The target surface considered here is largely greasy, built from leucine, valine, proline and phenylalanine side chains on helices and neighboring loops. It is not uniformly so: lysines and an arginine lie at its margins, and the loops expose backbone groups able to hydrogen-bond. A binder must therefore cover the nonpolar area closely while giving the charged and polar edges suitable partners. The target is the DUF2505 domain-containing protein from Propionibacterium, and the binder is a 66-residue miniprotein.

Target sequence: MEISAHHEYGAEPAAVHTMLTNPEWLSAVLDRAGAARSDVRVEANTSHIHAEISAPSQVQRFTGATLAIEQTFVWNEVPDGWDGTVEATPAKLPAKLAGTATIRPGGAGTIVEYSGQFNVSVPLLGKKLEQLAEPRVMTIIDLQQEVGNEWLATRPD

Starting binder sequence: LSNLSREDRRGAGLLIYLFAEPFPDATDSEIRRFARGLAKFYGADFQDAYNATKAALKYIRELQRQ

In silico complex, binder last:
Amino acid sequence: MEISAHHEYGAEPAAVHTMLTNPEWLSAVLDRAGAARSDVRVEANTSHIHAEISAPSQVQRFTGATLAIEQTFVWNEVPDGWDGTVEATPAKLPAKLAGTATIRPGGAGTIVEYSGQFNVSVPLLGKKLEQLAEPRVMTIIDLQQEVGNEWLATRPD
Amino acid sequence: LSNLSREDRRGAGLLIYLFAEPFPDATDSEIRRFARGLAKFYGADFQDAYNATKAALKYIRELQRQ
């Protein structure tokens, strides 16, 4: 299943990149998304995220109270901004979000574009599970823009 | 499923439940296809995966008769 998002920020690309790689900001996004626990580690150009989200009650006897997700995000500087790659997987399930991102000048400051694939590799059931999960995946992706704009509005230049 | 870690059993159990609930009338061919995929992903014994899936379907069918 293909996914995409178009985010706009009123700050310059370098400020947006600094925010997107800030562990405090990443934790704020995860908290807003309702993570029961999160652990964010940034090394060089790579962000490592561990998040535990609440599982639906009807499946908790199989998953436990939470579902663990591991995400890795890598940024590389280019002439007018950054190119990124992302991979996110739930622990021990045949599902994966993989994609790319760009940070570029545009609009009132910066445009961040996301493009990727969300796949659930389960025979007979995979396509249905992808479609059921898509709205929540997109809600979490777009939550980054909301928290990001709040964050940037409170920072001095 | 007896040879799987606790976490792997939880993941497998979730997928079996998500298969059995919407497809209580799954054919034997469909059950085998699902069980092969499950066994391949977790490194589980196929017969164990197949038996667990059939048991879940039988349980769901019995609940739906009430």

All structures and binding outcomes described below were computed by a model, and none was measured in the laboratory. In the starting model, helix 1 of the binder supplied most of the contacts, with L14, L15 and L18 set against the target's nonpolar surface. Helix 2 added F41 and Y42 near the target's K92. Each variant was built on the current lead, which at first was the starting design.

The first variant combined the mutations L18R, F23W and E30D. In the lead, L18 on helix 1 lay against the target's L129, F23 in the following loop met L125, and E30 on helix 2 touched L124. Binding to the target was predicted to be diminished by the three together, and the starting design remained the lead. The new side chains could not be placed reliably, so their contacts are unknown. A likely contributor is the arginine, which would bring a positive charge to a leucine-rich surface.

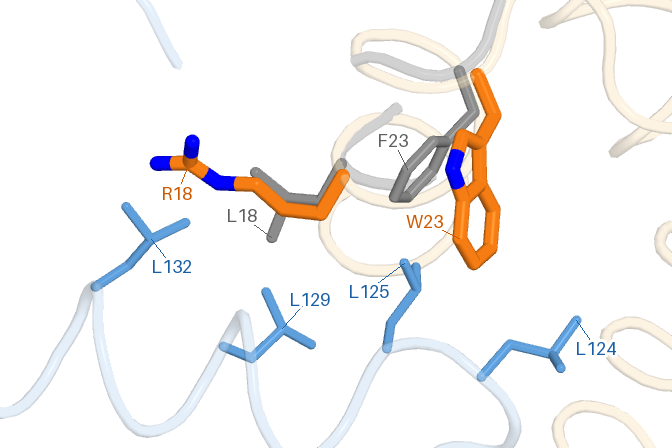
Close-up of L18R and F23W, with the old side chains in gray, the new ones in orange, and the target's L124, L125, L129 and L132 in blue. Only one of the repeated predictions is pictured each time, with dashes for its possible hydrogen bonds; the text goes by what most predictions agree on, which may be fewer bonds.

The next variant carried L14D, Y17Q and E30A. On helix 1, L14 had been in contact with the target's V59, T63 and L93, and Y17 with V59 and F62; E30 again touched L124. Following these mutations, the binder was predicted to bind the target more weakly, and the lead was retained. No trustworthy position emerged for the replacements. Aspartate is charged where leucine had met mostly nonpolar side chains, which may account for part of the loss.

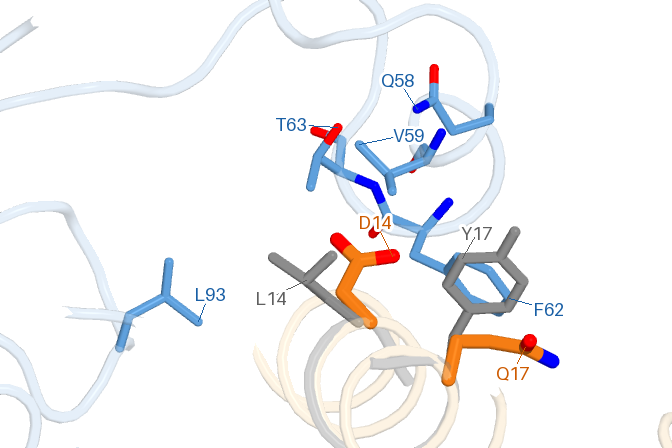
Close-up of L14D and Y17Q, laid onto the earlier design's pose, near the target's Q58, V59, F62, T63 and L93.

E7G, R10L and L15F, all on helix 1, were then introduced. E7 had made only slight contact with the target's K92, R10 had rested against F62 and T63, and L15 had met L93, P94 and V122. Bearing these substitutions, the binder was predicted to bind the target less strongly, and the lead did not change. The modelled placement was too uncertain to show what the new residues touched. Phenylalanine is larger than leucine and may have been hard to accommodate at position 15, although the other two mutations could equally be responsible.

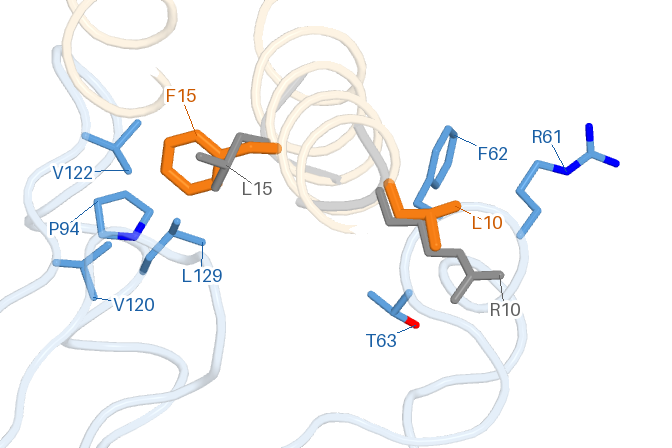
Close-up of L15F and R10L, laid onto the earlier design's pose, with the target's R61, F62, T63, P94, V120, V122 and L129.

Another variant joined L14I, L15I and L18R. The three leucines had covered adjoining parts of the nonpolar surface: L14 at the target's V59, T63 and L93, L15 at L93, P94 and V122, and L18 at L129. In the event of these mutations, affinity for the target was predicted to decrease, so the starting design was kept. The new contacts could not be resolved. The isoleucines preserve nonpolar character, whereas arginine does not, which makes L18R the more obvious suspect without proving it.

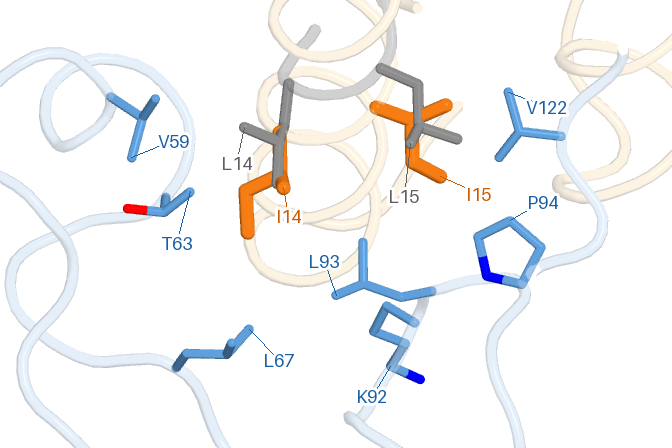
Close-up of L15I and L14I beside the target's V59, T63, L67, K92, L93, P94 and V122.

In G13F, L18Q and Y42H, two mutations fell on helix 1 and one on helix 2. G13 had grazed the target's F62, L18 had met L129, and Y42 had both lain against K92 and hydrogen-bonded through its side chain to that residue's backbone. Swapped into the current lead, the trio was predicted to impair binding to the target, and it was not carried forward. The replacement side chains had no dependable position. One plausible cost is the polar glutamine at a site where leucine had faced leucine.

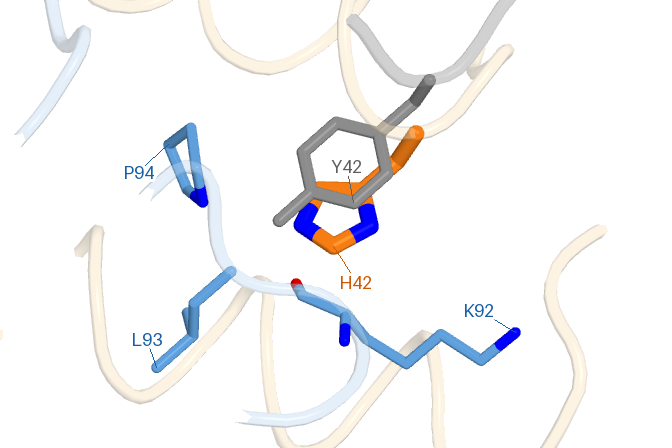
Close-up of Y42H near the target's K92, L93 and P94.

L14I, L15M and F23V exchanged nonpolar residues for other nonpolar residues. L14 had contacted the target's V59, T63 and L93, L15 had contacted L93, P94 and V122, and F23 had contacted L125. Binding was nevertheless predicted to be diminished, and the lead stood. The model offered no clear view of the altered contacts. Valine is much smaller than phenylalanine and may have left L125 less well covered, but the three effects cannot be separated.

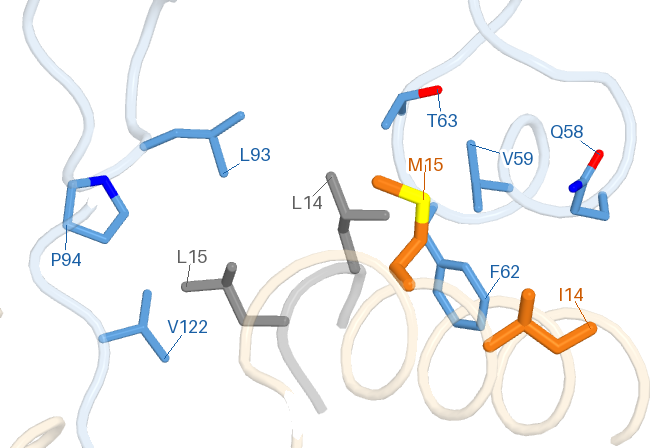
Close-up of L15M and L14I, laid onto the earlier design's pose, around the target's Q58, V59, F62, T63, L93, P94 and V122.

Helix 1 was also the site of R10L, L14Y and L15Q. R10 had touched the target's F62 and T63, L14 had touched V59, T63 and L93, and L15 had touched L93, P94 and V122. Following these mutations, the binder was expected to bind the target more weakly, leaving the lead as it was. The new arrangement remained unresolved. Glutamine would place a polar group against a mainly nonpolar part of the target, a reasonable but unisolated explanation.

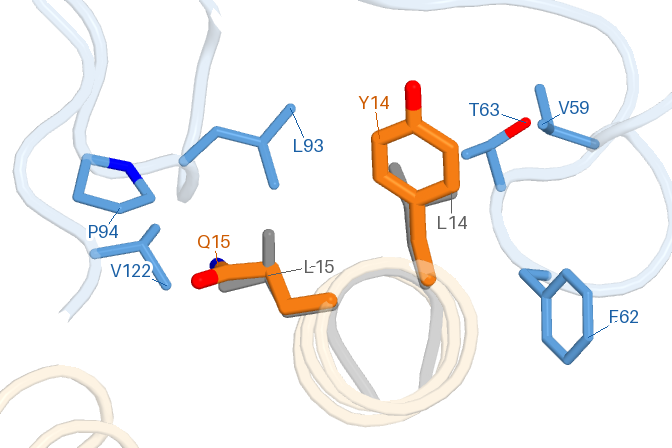
Close-up of L14Y and L15Q facing the target's V59, F62, T63, L93, P94 and V122.

The pair G13M and P22F altered the middle and the end of helix 1. G13 had only brushed the target's F62, and P22 had made similarly slight contact with K128. Bearing both substitutions, the binder was predicted to bind the target much more strongly, and this variant became the current lead. F22 now lay against K128 and L132, while M13 made just a light contact with T63. Elsewhere, L15 and L18 both gained contact with L125. The large aromatic side chain probably buries more surface than proline did, although the pair was never separated.

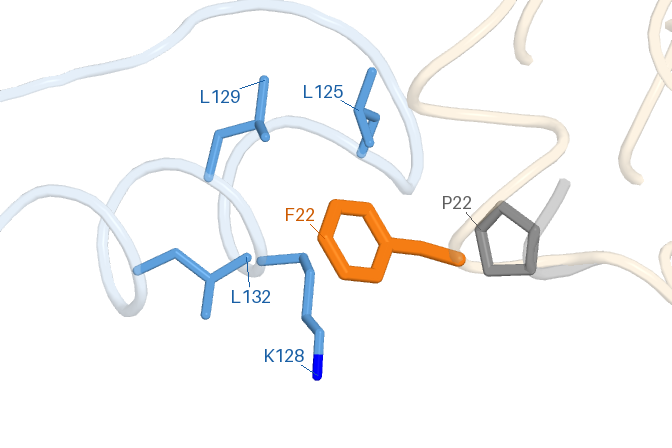
Close-up of P22F with the target's L125, K128, L129 and L132.

On this new lead, L18I, F19T and Y59E were examined. L18 contacted the target's L125 and L129, F19 contacted L124 and L125, and Y59 on helix 3 had no steady contact with the target. In the event of these mutations, affinity was predicted to stay about the same, and the lead was not replaced. I18 kept L125 but exchanged L129 for V59 and F62, and T19 kept only L124. Gains by F23 at K128 and F34 at L124 may have offset the smaller threonine.

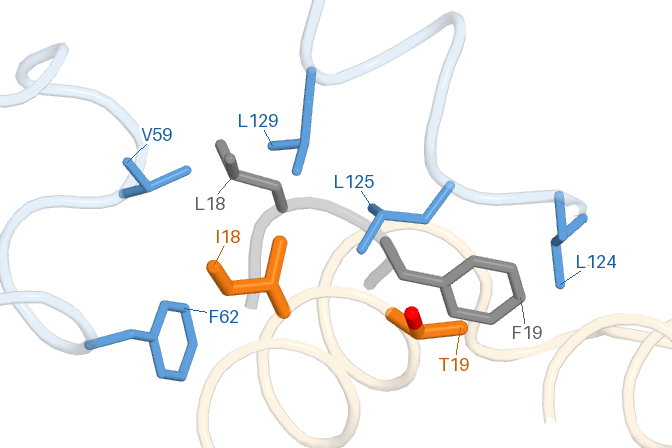
Close-up of L18I and F19T near the target's V59, F62, L124, L125 and L129.

L15F, Y17M and L18Y came next, all on helix 1. L15 had met the target's L93, P94 and L125, Y17 had met F62, and L18 had met L125 and L129. Swapped into the current lead, they were predicted to impair binding, and the lead was unchanged. Yet F15 reached additional residues, among them V120, V122 and L129, Y18 added P56, and M17 stayed on F62. Contacts alone thus do not explain the result; crowding by two larger side chains is one possibility.

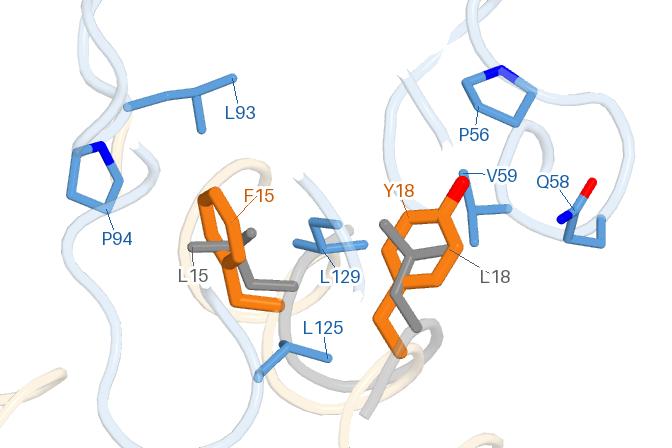
Close-up of L15F and L18Y with the target's P56, Q58, V59, L93, P94, L125 and L129.

E21K, G37S and F41Y spanned helices 1 and 2. E21 had slight contact with the target's Q58, G37 had slight contact with P123, and F41 lay against K92, L93 and P94. Binding to the target was predicted to be enhanced by the set, which became the current lead. Y41 kept its predecessor's contacts and added a side-chain hydrogen bond to the backbone of L93; S37 settled against P123, and K21 had no steady contact. The tyrosine's hydroxyl offers a simple rationale, since phenylalanine cannot form such a bond.

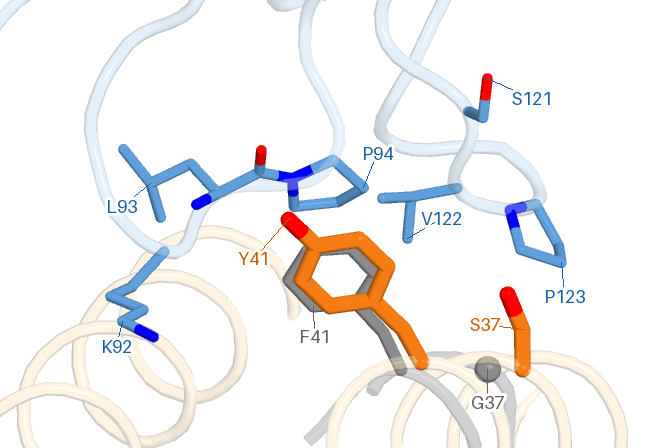
Close-up of F41Y and G37S near the target's K92, L93, P94, S121, V122 and P123.

Y17M, F19V and F22Y replaced three aromatic residues on helix 1. Y17 touched the target's F62, F19 touched L124 and L125, and F22 touched K128 and L132. Following these mutations, the binder was predicted to bind the target more weakly, and the lead was kept. M17 and Y22 retained their predecessors' contacts, but V19 lost L124. Valine's smaller size may matter here, though contacts gained by R10 and F23 leave the explanation incomplete.

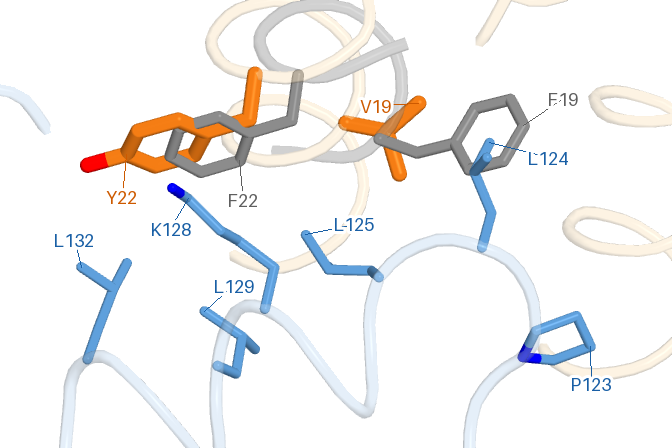
Close-up of F22Y and F19V around the target's P123, L124, L125, K128, L129 and L132.

In E7D, L15S and E30L, E7 had lain near the target's K92, L15 against L93, P94 and L125, and E30 against L124. Bearing these substitutions, the binder was predicted to bind the target far less strongly, and the lead remained in place. None of the new side chains could be positioned with confidence. Serine is small and polar, and so a poor substitute for leucine on this nonpolar surface, which may explain much of the loss.

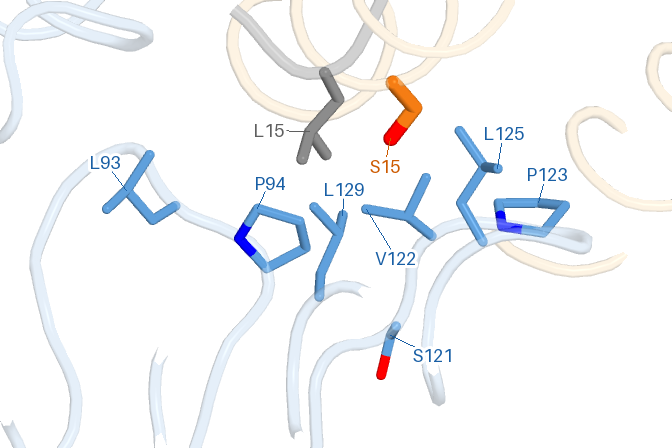
Close-up of L15S by the target's L93, P94, S121, V122, P123, L125 and L129.

E7D appeared again, now with L14K and L18E. E7 touched the target's K92, L14 touched V59, F62 and L93, and L18 touched L125 and L129. In the event of these mutations, affinity was predicted to fall sharply, and the lead was retained. D7 still reached K92, but K14 kept only a contact with T63, and E18 kept L125 while losing L129. Placing two charged side chains in a nonpolar contact area is the likely cause.

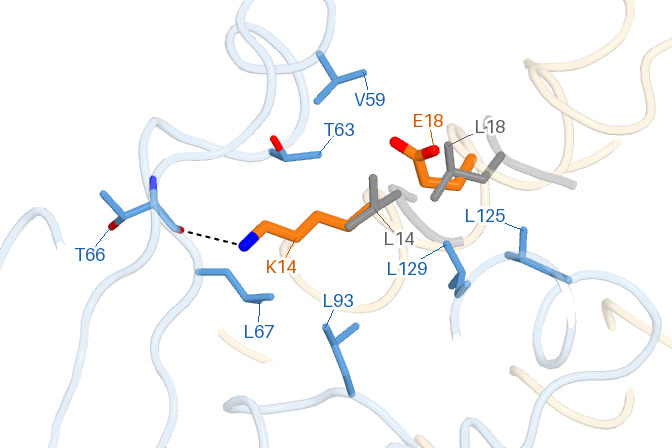
Close-up of L14K and L18E with the target's V59, T63, T66, L67, L93, L125 and L129.

E7D was also combined with L15M and Y17F. As before, E7 lay by the target's K92, L15 by L93, P94 and L125, and Y17 by F62. Swapped into the current lead, this set was predicted to leave binding about the same, so the lead did not change. D7 and F17 kept their predecessors' contacts, whereas M15 exchanged L125 for V122 and L129. All three replacements broadly preserve the chemical character of the originals, which may be why they were tolerated together.

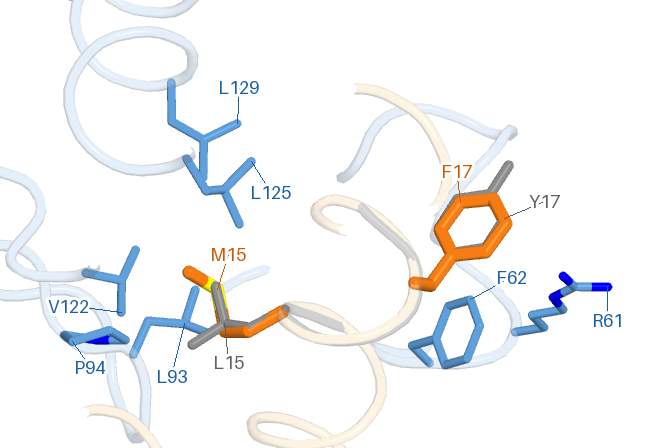
Close-up of L15M and Y17F near the target's R61, F62, L93, P94, V122, L125 and L129.

D8S, F34V and L57V touched all three helices. D8 had formed a salt bridge with the target's K92, F34 had met V122, and L57 had no steady contact with the target. Binding was predicted to be enhanced by the combination, which became the current lead. S8 made only slight contact with K92, and V34 met P123 instead of V122. The contacts do not readily explain the gain, because a salt bridge was lost; the smaller valine may simply fit better beside the loop.

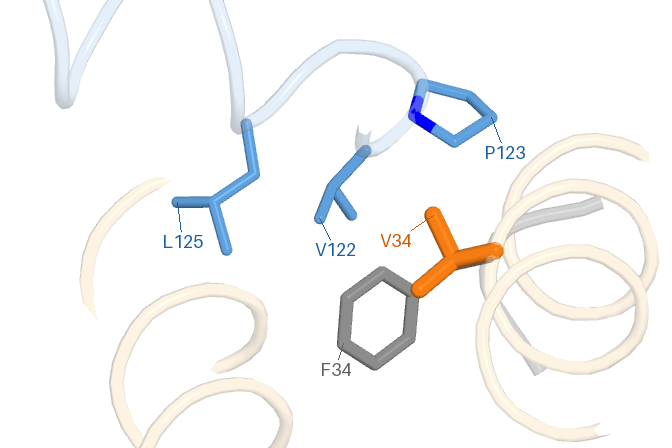
Close-up of F34V with the target's V122, P123 and L125.

M13L, F19M and F23Y were placed on this lead. M13 touched the target's F62, while F19 and F23 each touched L124 and L125. Following these mutations, the binder was predicted to bind the target about as strongly as before, and the lead was not replaced. L13 kept F62, M19 made only light contact with the two leucines, and Y23 kept both while adding a side-chain hydrogen bond to the backbone of L124. That bond may have compensated for the weaker contact at position 19.

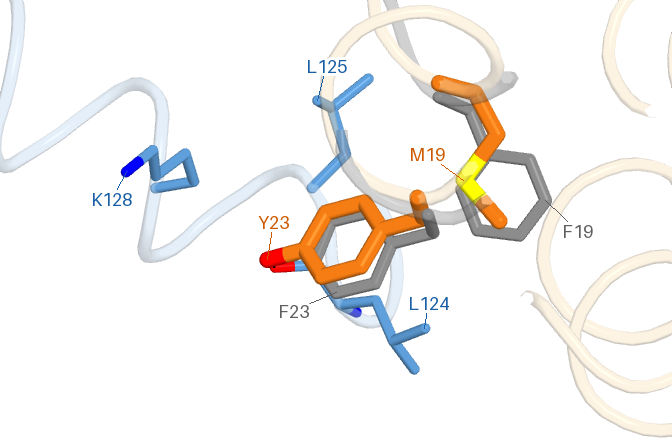
Close-up of F23Y and F19M near the target's L124, L125 and K128.

The best design overall was therefore the one that brought in D8S, F34V and L57V on top of G13M, P22F, E21K, G37S and F41Y. It was predicted to bind far more strongly than the starting design.

Final binder sequence: LSNLSRESRRGAMLLIYLFAKFFPDATDSEIRRVARSLAKYYGADFQDAYNATKAAVKYIRELQRQ

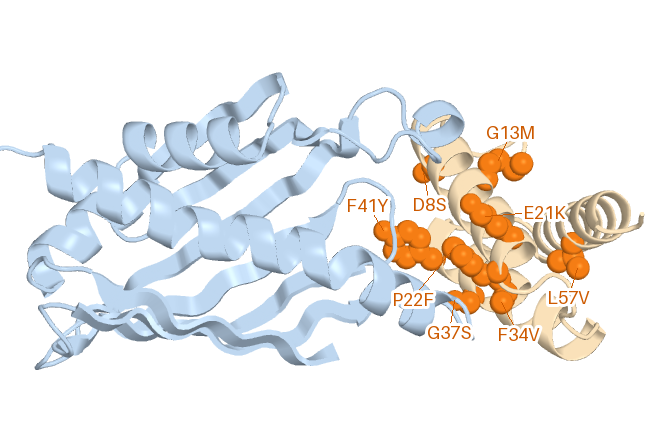
The whole final complex, with the target in pale blue, the binder in pale orange, and the side chains that differ from the start as orange spheres.

Taken together, the predictions favor a binder whose first helix presents a continuous nonpolar face to this target. L14, L15 and L18 form its center, against V59, F62, L93, P94, L125 and L129. Charged or polar replacements at these positions appeared only in variants predicted to bind more weakly, most severely where L14K and L18E came together. Shape seems to matter as well: L15F occurred only in weaker variants, while L15M and L18I were each tolerated in one combination. Since these mutations always came in company, their individual costs remain uncertain.

At the end of that helix, a large aromatic residue at position 22 is favored beside K128 and L132, and F19 and F23 cover L124 and L125. Position 19 tolerated threonine and methionine in some combinations, and position 23 accepted tyrosine, so neither demands phenylalanine strictly. Position 17 suits an aromatic residue near R61 and F62; phenylalanine was tolerated there, while methionine and glutamine appeared only in weaker variants.

Helix 2 serves the loops. Tyrosines at 41 and 42 combine contact around K92, L93 and P94 with side-chain hydrogen bonds to the target's backbone, and small residues at 34 and 37 suit the neighborhood of P123. An acidic residue near K92 is plausible chemistry, but the gain that accompanied D8S argues against treating that salt bridge as essential. The predictions thus favor keeping charge out of the leucine-rich center, avoiding unneeded bulk there, and using polar groups at the edges where the target's backbone can meet them.